# Redesigning a minibinder for an Fe2OG dioxygenase domain-containing protein

Our target was an Fe2OG dioxygenase domain-containing protein from a viral metagenome.

Target sequence: MDSFIVKVKDKVKNQNNNKNINNKIRVLETKNSFLDIYDLSQDENFKNLVKSSVKETTPLLNIKPEIVVYGKKRNQNRDIGFFSNTSIGYKYSGQLAKSIKLTKSTKLLLEYINYKFNANFNGILINKYNDGKESIGKHSDDESCLGNVGVMAISFGAVRKFRIKDKFTGSKQLDLDTKNYSIIHMGGNFQKEFTHEIPIESKVKTARWSLTFRHHTE

Starting binder: MSDVQISIIRAMVEHLERIDRGEDLRINFRLDADDPADGEAEELLKNANDPETRREAIAALRALLRRAER

Co-folded model of the target and the binder:
């Protein structure tokens, strides 16, 4: 009896395990910070959830939403939506973008990510860059996050540069490609030590989405 | 290696070459090989973080990339 149960557990463990799902690479490590990349391009359930989530949410995004910076009105250079059933919204430059309700597929995707990475994310920030003329400048996701989980960003669509700079010196550290169905996991004190951005790449003619998983206390 | 892994390792090698040229950059690299087949890349990245073995490790990583891209 006990040997049969152990054999069944070993099969399930070998077929469905966190150790084998994602060929993880630690791209950056300092004493207190890390950036990991996971490749989920072989996970058909994940890919289907991402595609359905993008299809459902794209019509709901705020198109180049207006923001006030240093007393001046400007439009953000991308389409943006924050999706959550429990958070009031996402703050950018001290201004609240109210939450949109999770769609059917984003709810399933959130549950899938939380299960797969043993996390408690409650919101998905979606950025759409319609082409390479659209961008986000250097920033940190320095709101309250889970200490040891951090922020996870799914890439979908066109490959864009993900540029990492030292936060204090401004020195460019790395340019990473945002490969389709990959996840960038920024953890530890990454947001205190580095900035990240999606620079303009005029040769890119097609759209890129990021789906960034976060934990919001409010 | 997957296309994602190849892309990442290429970016790491470019960064390591900048360090070897004397740029003051603060990133160390590590591959946590969950798959034993990735052990060569893991060891080479470990050696590339060491100034004494960096140039040889970079050259070997370039060779690994060429083999993986065939």
């Amino acid at each position: 009896m006990d040997s049969f149960i152990v054999k069944v557990k070993d099969k399930v463990k070998n077929q469905n395990n966190n150790k084998n799902i994602n060929n993880k690479i630690r791209v950056l490590e300092t004493k207190n910070s890390f950036l990991d990349i996971y490749d989920l391009s072989q996970d058909e359930n994940f890919k289907n959830l991402v595609k359905s989530s993008v299809k459902e949410t794209t019509p709901l995004l705020n198109i180049k939403p207006e923001i006030v910076v240093y007393g001046k009105k400007r439009n953000q250079n991308r389409d943006i939506g924050f999706f959550s059933n429990t958070s009031i919204g996402y703050k950018y430059s001290g201004q609240l973008a109210k939450s949109i309700k999770l769609t059917k597929s984003t709810k399933l995707l959130l549950e899938y990510i939380n299960y797969k990475f043993n996390a408690n994310f409650n919101g998905i920030l979606i950025n759409k860059y319609n082409d390479g003329k659209e961008s986000i400048g250097k920033h940190s996701d320095d709101e309250s996050c889970l200490g040891n989980v951090g922020v996870m960003a799914i890439s979908f669509g066109a490959v864009r540069k993900f540029r990492i700079k030292d936060k204090f010196t401004g020195s460019k550290q790395l340019d990473l490609d945002t490969k389709n169905y990959s996840i960038i996991h920024m953890g530890g004190n990454f947001q205190k030590e580095f900035t990240h951005e999606i620079p303009i790449e005029s040769k890119v003619k097609t759209a890129r989405w990021s789906l960034t998983f976060r934990h919001h206390t409010e | 290696m997957s296309d994602v892994q190849i892309s990442i390792i290429r970016a790491m090698v470019e960064h390591l070459e900048r360090i070897d040229r004397g740029e003051d950059l603060r990133i160390n690299f590590r591959l946590d090989a969950d798959d034993p087949a990735d052990g060569e890349a893991e060891e080479l990245l470990k050696n590339a973080n060491d100034p004494e073995t960096r140039r040889e490790a970079i050259a070997a990583l370039r060779a690994l990339l060429r083999r993986a891209e065939r």

Every structure and effect on binding described here came from computation rather than experiment.

## Trial 1: R26P

With R26P, binding was predicted to be far poorer than for the starting design, our first reference. The binder's R26 had reached from a loop to form salt bridges with the target's D166 and E193. Proline offered no charge and restricted the backbone. Either could have mattered, but the variant could not be placed reliably on the target. We kept the reference.

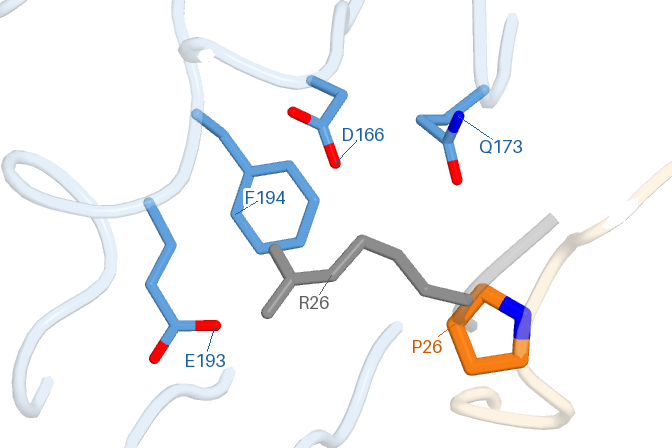
R26P overlaid on the earlier pose near target D166 and E193, with the old side chain gray, the new one orange and target residues blue. In every panel, a dashed line is a polar contact in that particular model; the text goes by what most predictions agree on, which may be fewer bonds.

## Trial 2: V4M, L25W, D34E

With V4M, L25W and D34E in place, predicted binding fell, so none was kept. V4, in the binder's first helix, had rested against the target's D39 and K179, while loop residues L25 and D34 had only grazed the surface. All three side chains grew, but without a dependable pose we could not tell whether crowding was responsible.

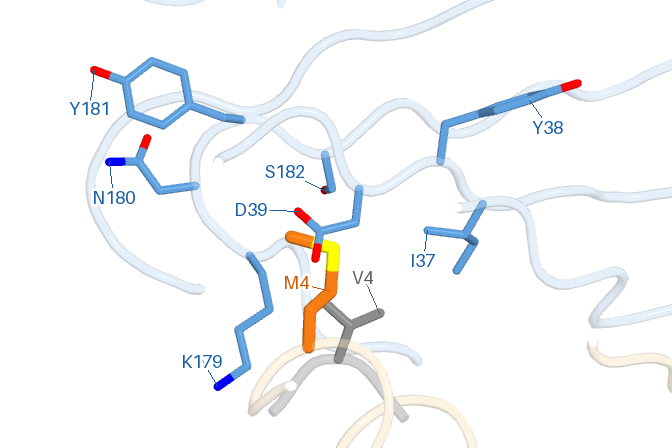
V4M beside target D39 and K179.

## Trial 3: I8L, R26N, D34Y

With I8L, R26N and D34Y, computed binding came out weaker than for the reference, which stayed. The binder's I8 had nestled against the target's hydrophobic I25, V27 and I37. Leucine changed its branching, neutral asparagine could not replace the salt bridges of R26, and tyrosine enlarged a peripheral residue. The pose was uncertain, and no mutation could be singled out.

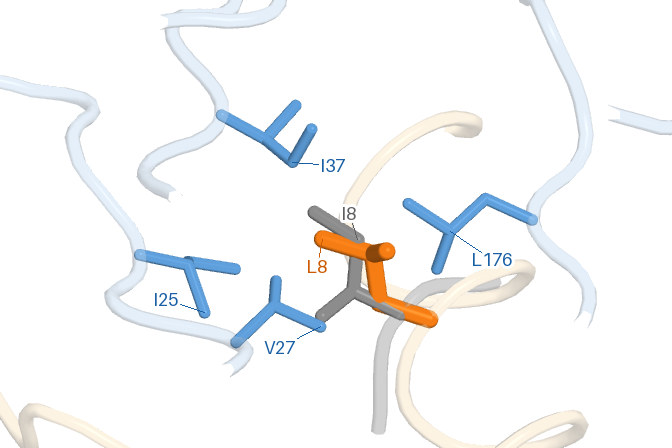
I8L among target I25, V27 and I37.

## Trial 4: R30A, D34N, E42Q, L65I

Given R30A, D34N, E42Q and L65I, the binder was predicted to bind better, and it became the reference. Its R30 had faced mixed charges, pairing with the target's E29 while lying near the target's positive R26. Alanine removed both attraction and repulsion but preserved a backbone hydrogen bond to that arginine. The binder's N34 met target K11, whereas Q42 and I65, in its second and third helices, made no lasting contact.

The pose also moved, letting binder F29 pair its backbone with target I5 and K7, and binder L31 with K7, though binder M12 left target V27. The gain belonged to the mutations as a group.

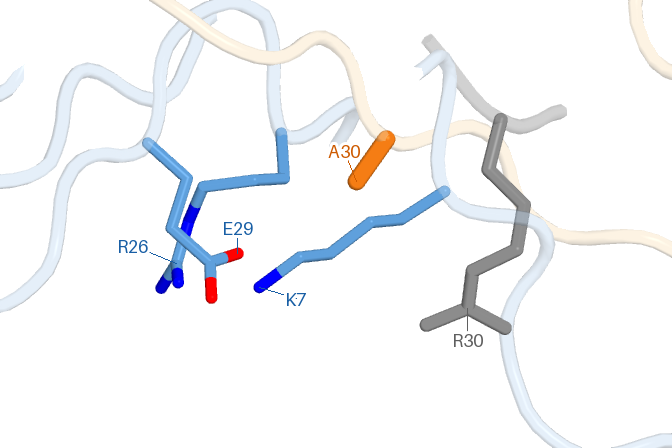
R30A near target K7, R26 and E29, with the old binder overlaid on the new pose.

## Trial 5: I27M

I27M left the binder's modelled hold looser and was dropped. In the binder's loop, I27 had touched the target's L28, Q173, L174 and F194. Methionine lost F194, and the pose shifted, breaking the backbone pairing with target I5 and K7. Branched isoleucine probably filled this largely hydrophobic site better than a flexible chain did.

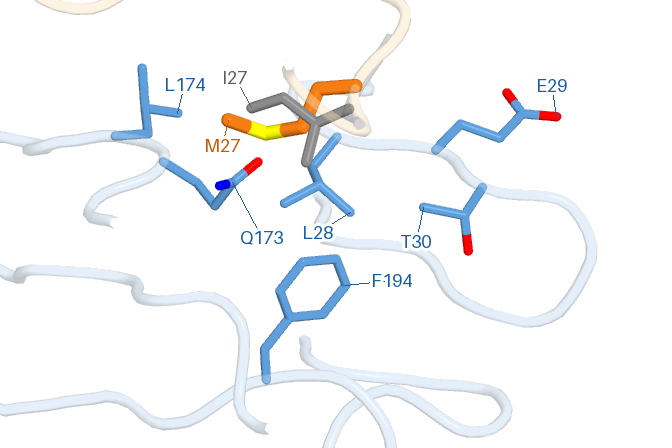
I27M among target L28, Q173, L174 and F194.

## Trial 6: R18Y, N28A, N34D, N49Q

R18Y, N28A, N34D and N49Q sent predicted binding far down, and the reference stood. The binder's R18 had hydrogen-bonded to the backbone of target K172 and Q173. Its N28 had engaged target I5 and E29, its N34 target K11, and its N49 target F4 and V6. With so much altered and no trustworthy pose, the cause remained open.

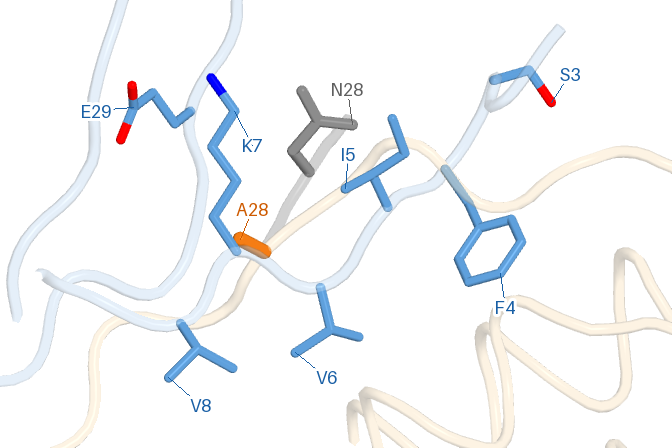
N28A overlaid on the earlier pose near target I5 and E29.

## Trial 7: A11P, F29R, N49R

After A11P, F29R and N49R, binding was expected to be much poorer, and we discarded the set. Proline may have disrupted the binder's first helix. Arginines brought charge where its F29 had met the target's hydrophobic V6, V27 and L174, and where its N49 had met target F4 and V6. These remained suspicions, since no convincing pose emerged.

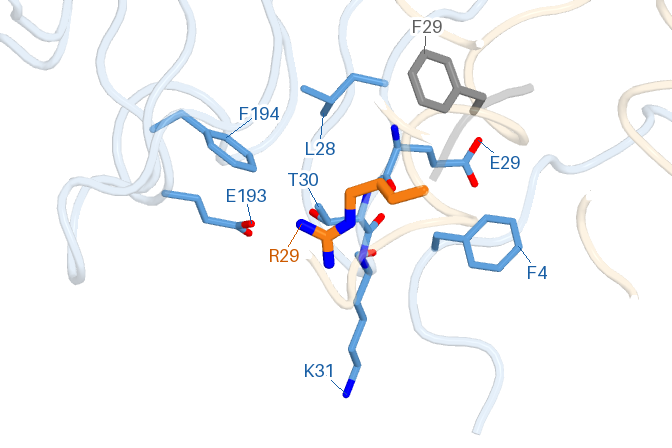
F29R overlaid on the earlier pose, with target F4, L28, E29 and F194.

## Trial 8: A11N

With only A11N in place, computed binding fell sharply, so alanine stayed. The binder's A11 had merely brushed the target's L174, D175 and L176. Why should so light a contact matter? Perhaps the helix ran too close to those leucines to admit a larger, polar side chain, although there was no reliable pose to confirm it.

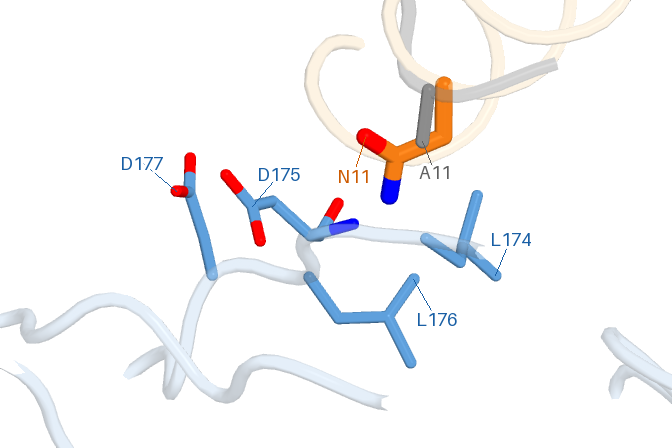
A11N overlaid on the earlier pose beside target L174, D175 and L176.

## Trial 9: N28T

With N28T, predicted binding came out stronger, giving us a new reference. Threonine preserved this loop position's contact with target I5 and its backbone pairing with target E29, and added a hydrogen bond to the E29 backbone. That bond plausibly explained the gain, perhaps helped by threonine's preference for extended backbones.

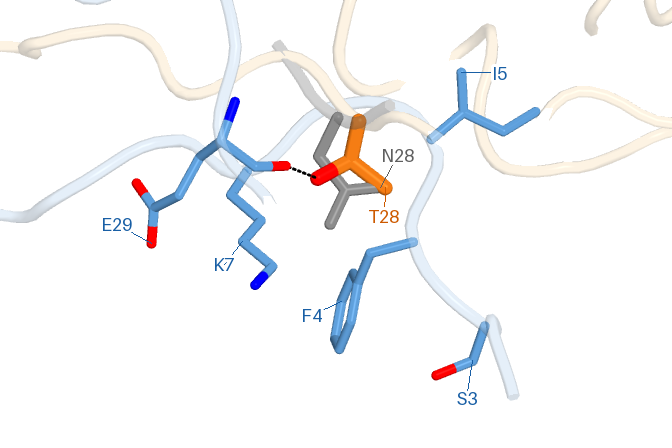
N28T beside target I5 and E29.

## Trial 10: A30R

Given A30R, the binder was predicted to bind worse, and the reference kept alanine. A30 had lain against the target's R26 and E29. Arginine restored the salt bridge to E29 and bonded to the backbone of target R26, but again brought like charges together. The pose shifted, and binder L16, I19 and F29 lost their contacts with target I5. Those costs apparently outweighed the new bonds.

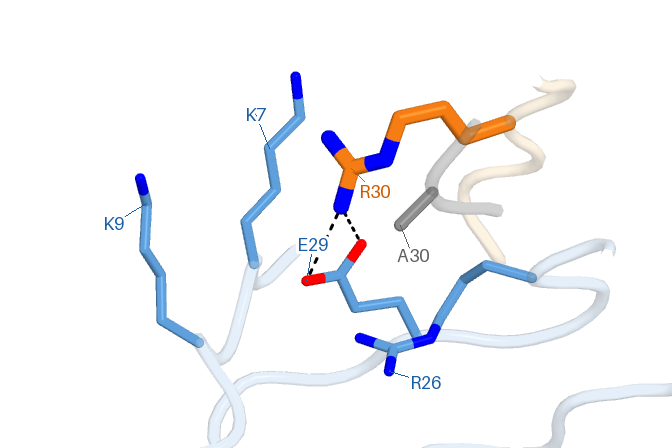
A30R near target R26 and E29.

## Trial 11: H15R, L16M, T28I, L45N

H15R, L16M, T28I and L45N left the modelled hold far looser, and none went forward. Isoleucine removed the hydroxyl of binder T28 near target E29, while arginine replaced a histidine that had bonded to the backbone of target Q173. The two leucines had made hydrophobic contacts with target I5 and V6. Any of these changes could have hurt, and the pose was unresolved.

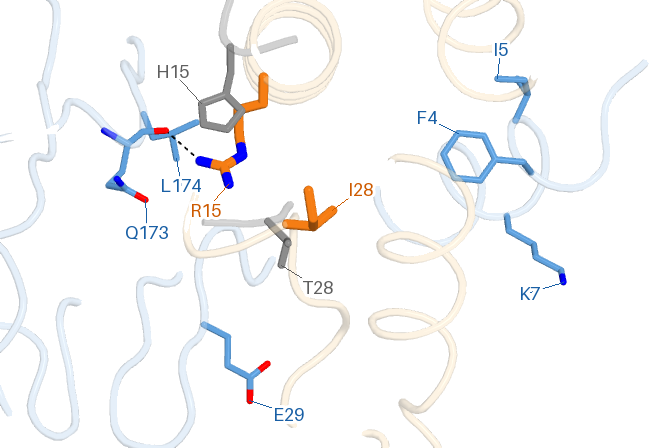
T28I and H15R with target I5, E29, Q173 and L174.

## Trial 12: T53Q

T53Q brought predicted binding down, so the reference remained. Neither side chain at this binder loop position touched the target consistently, and the contacts did not explain the loss.

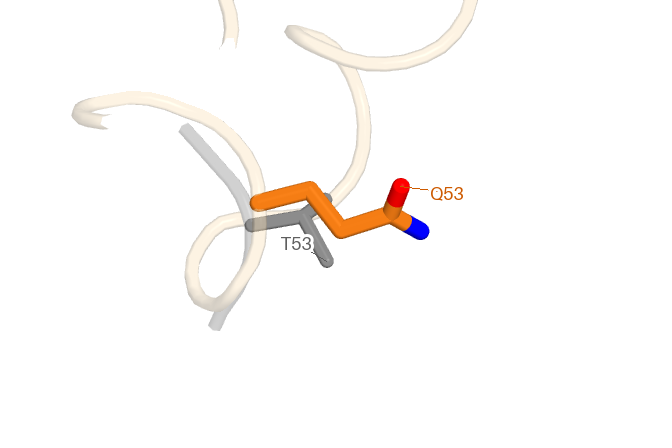
T53Q, with no target residue near enough to be drawn.

## Trial 13: L25F, A30L, N34F

After L25F, A30L and N34F, binding was expected to be poorer, and we set them aside. The added hydrophobic bulk found no new partners: the binder's F25 only skimmed the target, its L30 met target R26 and E29 as alanine had, and its F34 made no persistent contact. Meanwhile, binder L31 lost backbone bonds to target K7 and K9, and binder L45 left target V6.

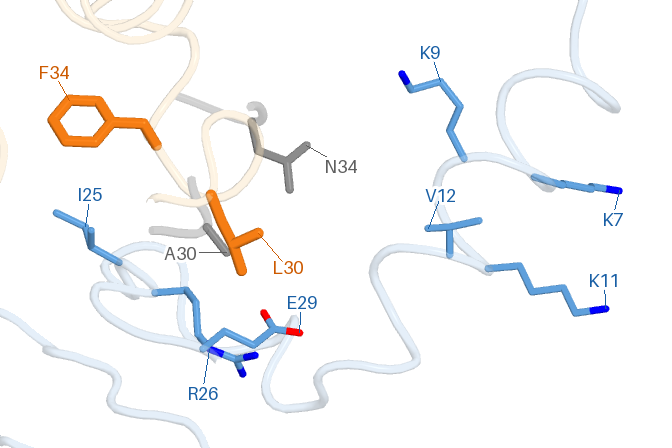
A30L and N34F with target K11, R26 and E29.

## Trial 14: Q5L, A30R, D38Q

With Q5L, A30R and D38Q in place, predicted binding rose, and this became the reference. The binder's L5 settled against target I25, which glutamine had hardly reached. Its R30 paired with target E29, and Q38, in its second helix, hydrogen-bonded to the backbone of target K24. As the pose shifted, binder L16 and I19 left target I5, while binder M12 met target V27 and binder H15 met target Q173 and L174.

Recall that A30R alone had worsened the same reference. Q5L, D38Q or both therefore made the difference, possibly by supporting a pose that accommodated arginine.

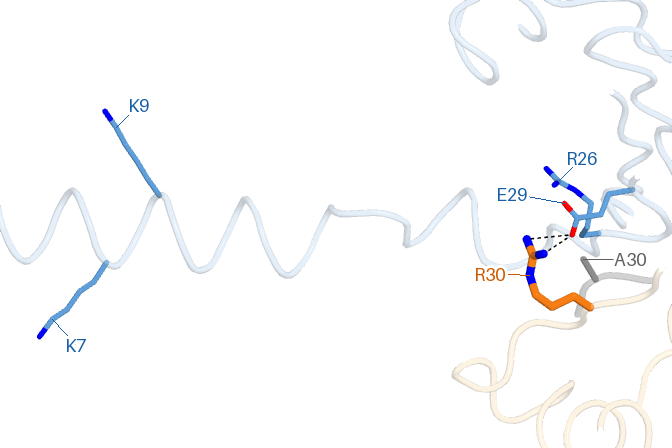
A30R with target K7, K9, R26 and E29.

## Trial 15: L5I, I8F, A11G, L31V

With L5I, I8F, A11G and L31V, computed binding came out far weaker, and the reference held. Phenylalanine may have crowded the target's I25, V27 and I37. Glycine removed the methyl group that had touched target L174 and may have loosened the helix. The other mutations reshaped side chains near target I25. Lacking a credible pose, we could not separate these effects.

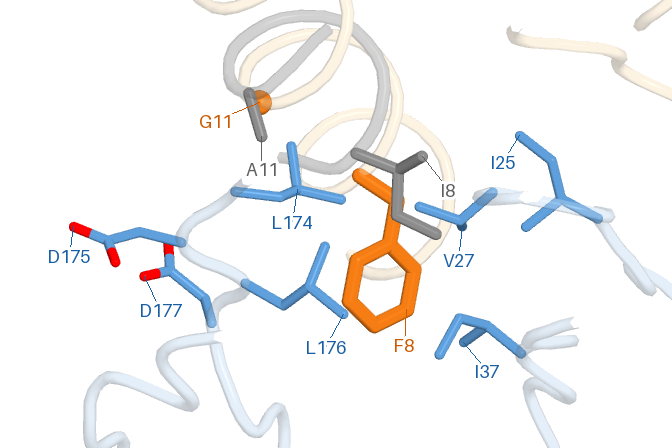
I8F and A11G with target I25, V27, I37 and L174.

## What the target wanted

The best design came from trial 14, with a confidently modelled interface and far better predicted binding than the start. It carried Q5L, N28T, D34N, D38Q, E42Q and L65I.

Final binder: MSDVLISIIRAMVEHLERIDRGEDLRITFRLDANDPAQGEAQELLKNANDPETRREAIAALRALIRRAER

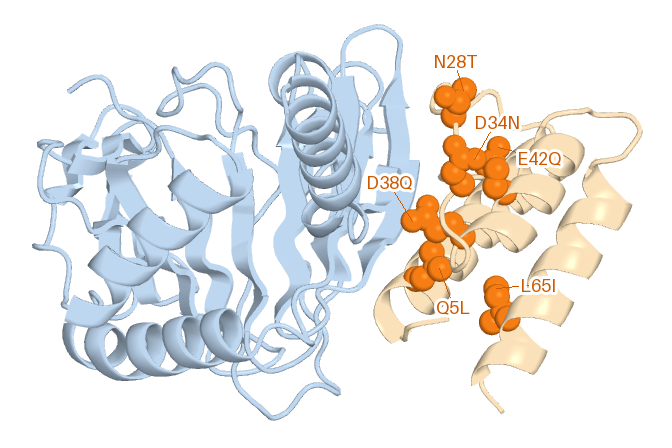
The final complex, with the target pale blue, the binder pale orange and side chains that differ from the start as orange spheres.

So what did the predictions favor? Along the binder's first helix, they favored hydrophobic L5, I8 and M12 over the target's I25, V27 and I37, with a small alanine at position 11 facing target L174. The binder's H15 and R18 supplied hydrogen bonds to the target's backbone, as did Q38 from the next helix.

In the binder's loop, they favored positive R26 opposite target D166 and E193, branched I27 against target L28, L174 and F194, hydroxyl-bearing T28 beside the backbone of target E29, and aromatic F29 on target L174. Whether arginine suited binder position 30 depended on the accompanying mutations.

The clearest things to avoid, each tested alone, were proline at binder position 26 and asparagine at 11, followed by methionine at 27 and, for unexplained reasons, glutamine at 53. Extra bulk at peripheral positions 25 and 34, tested only in combinations, never accompanied a predicted gain.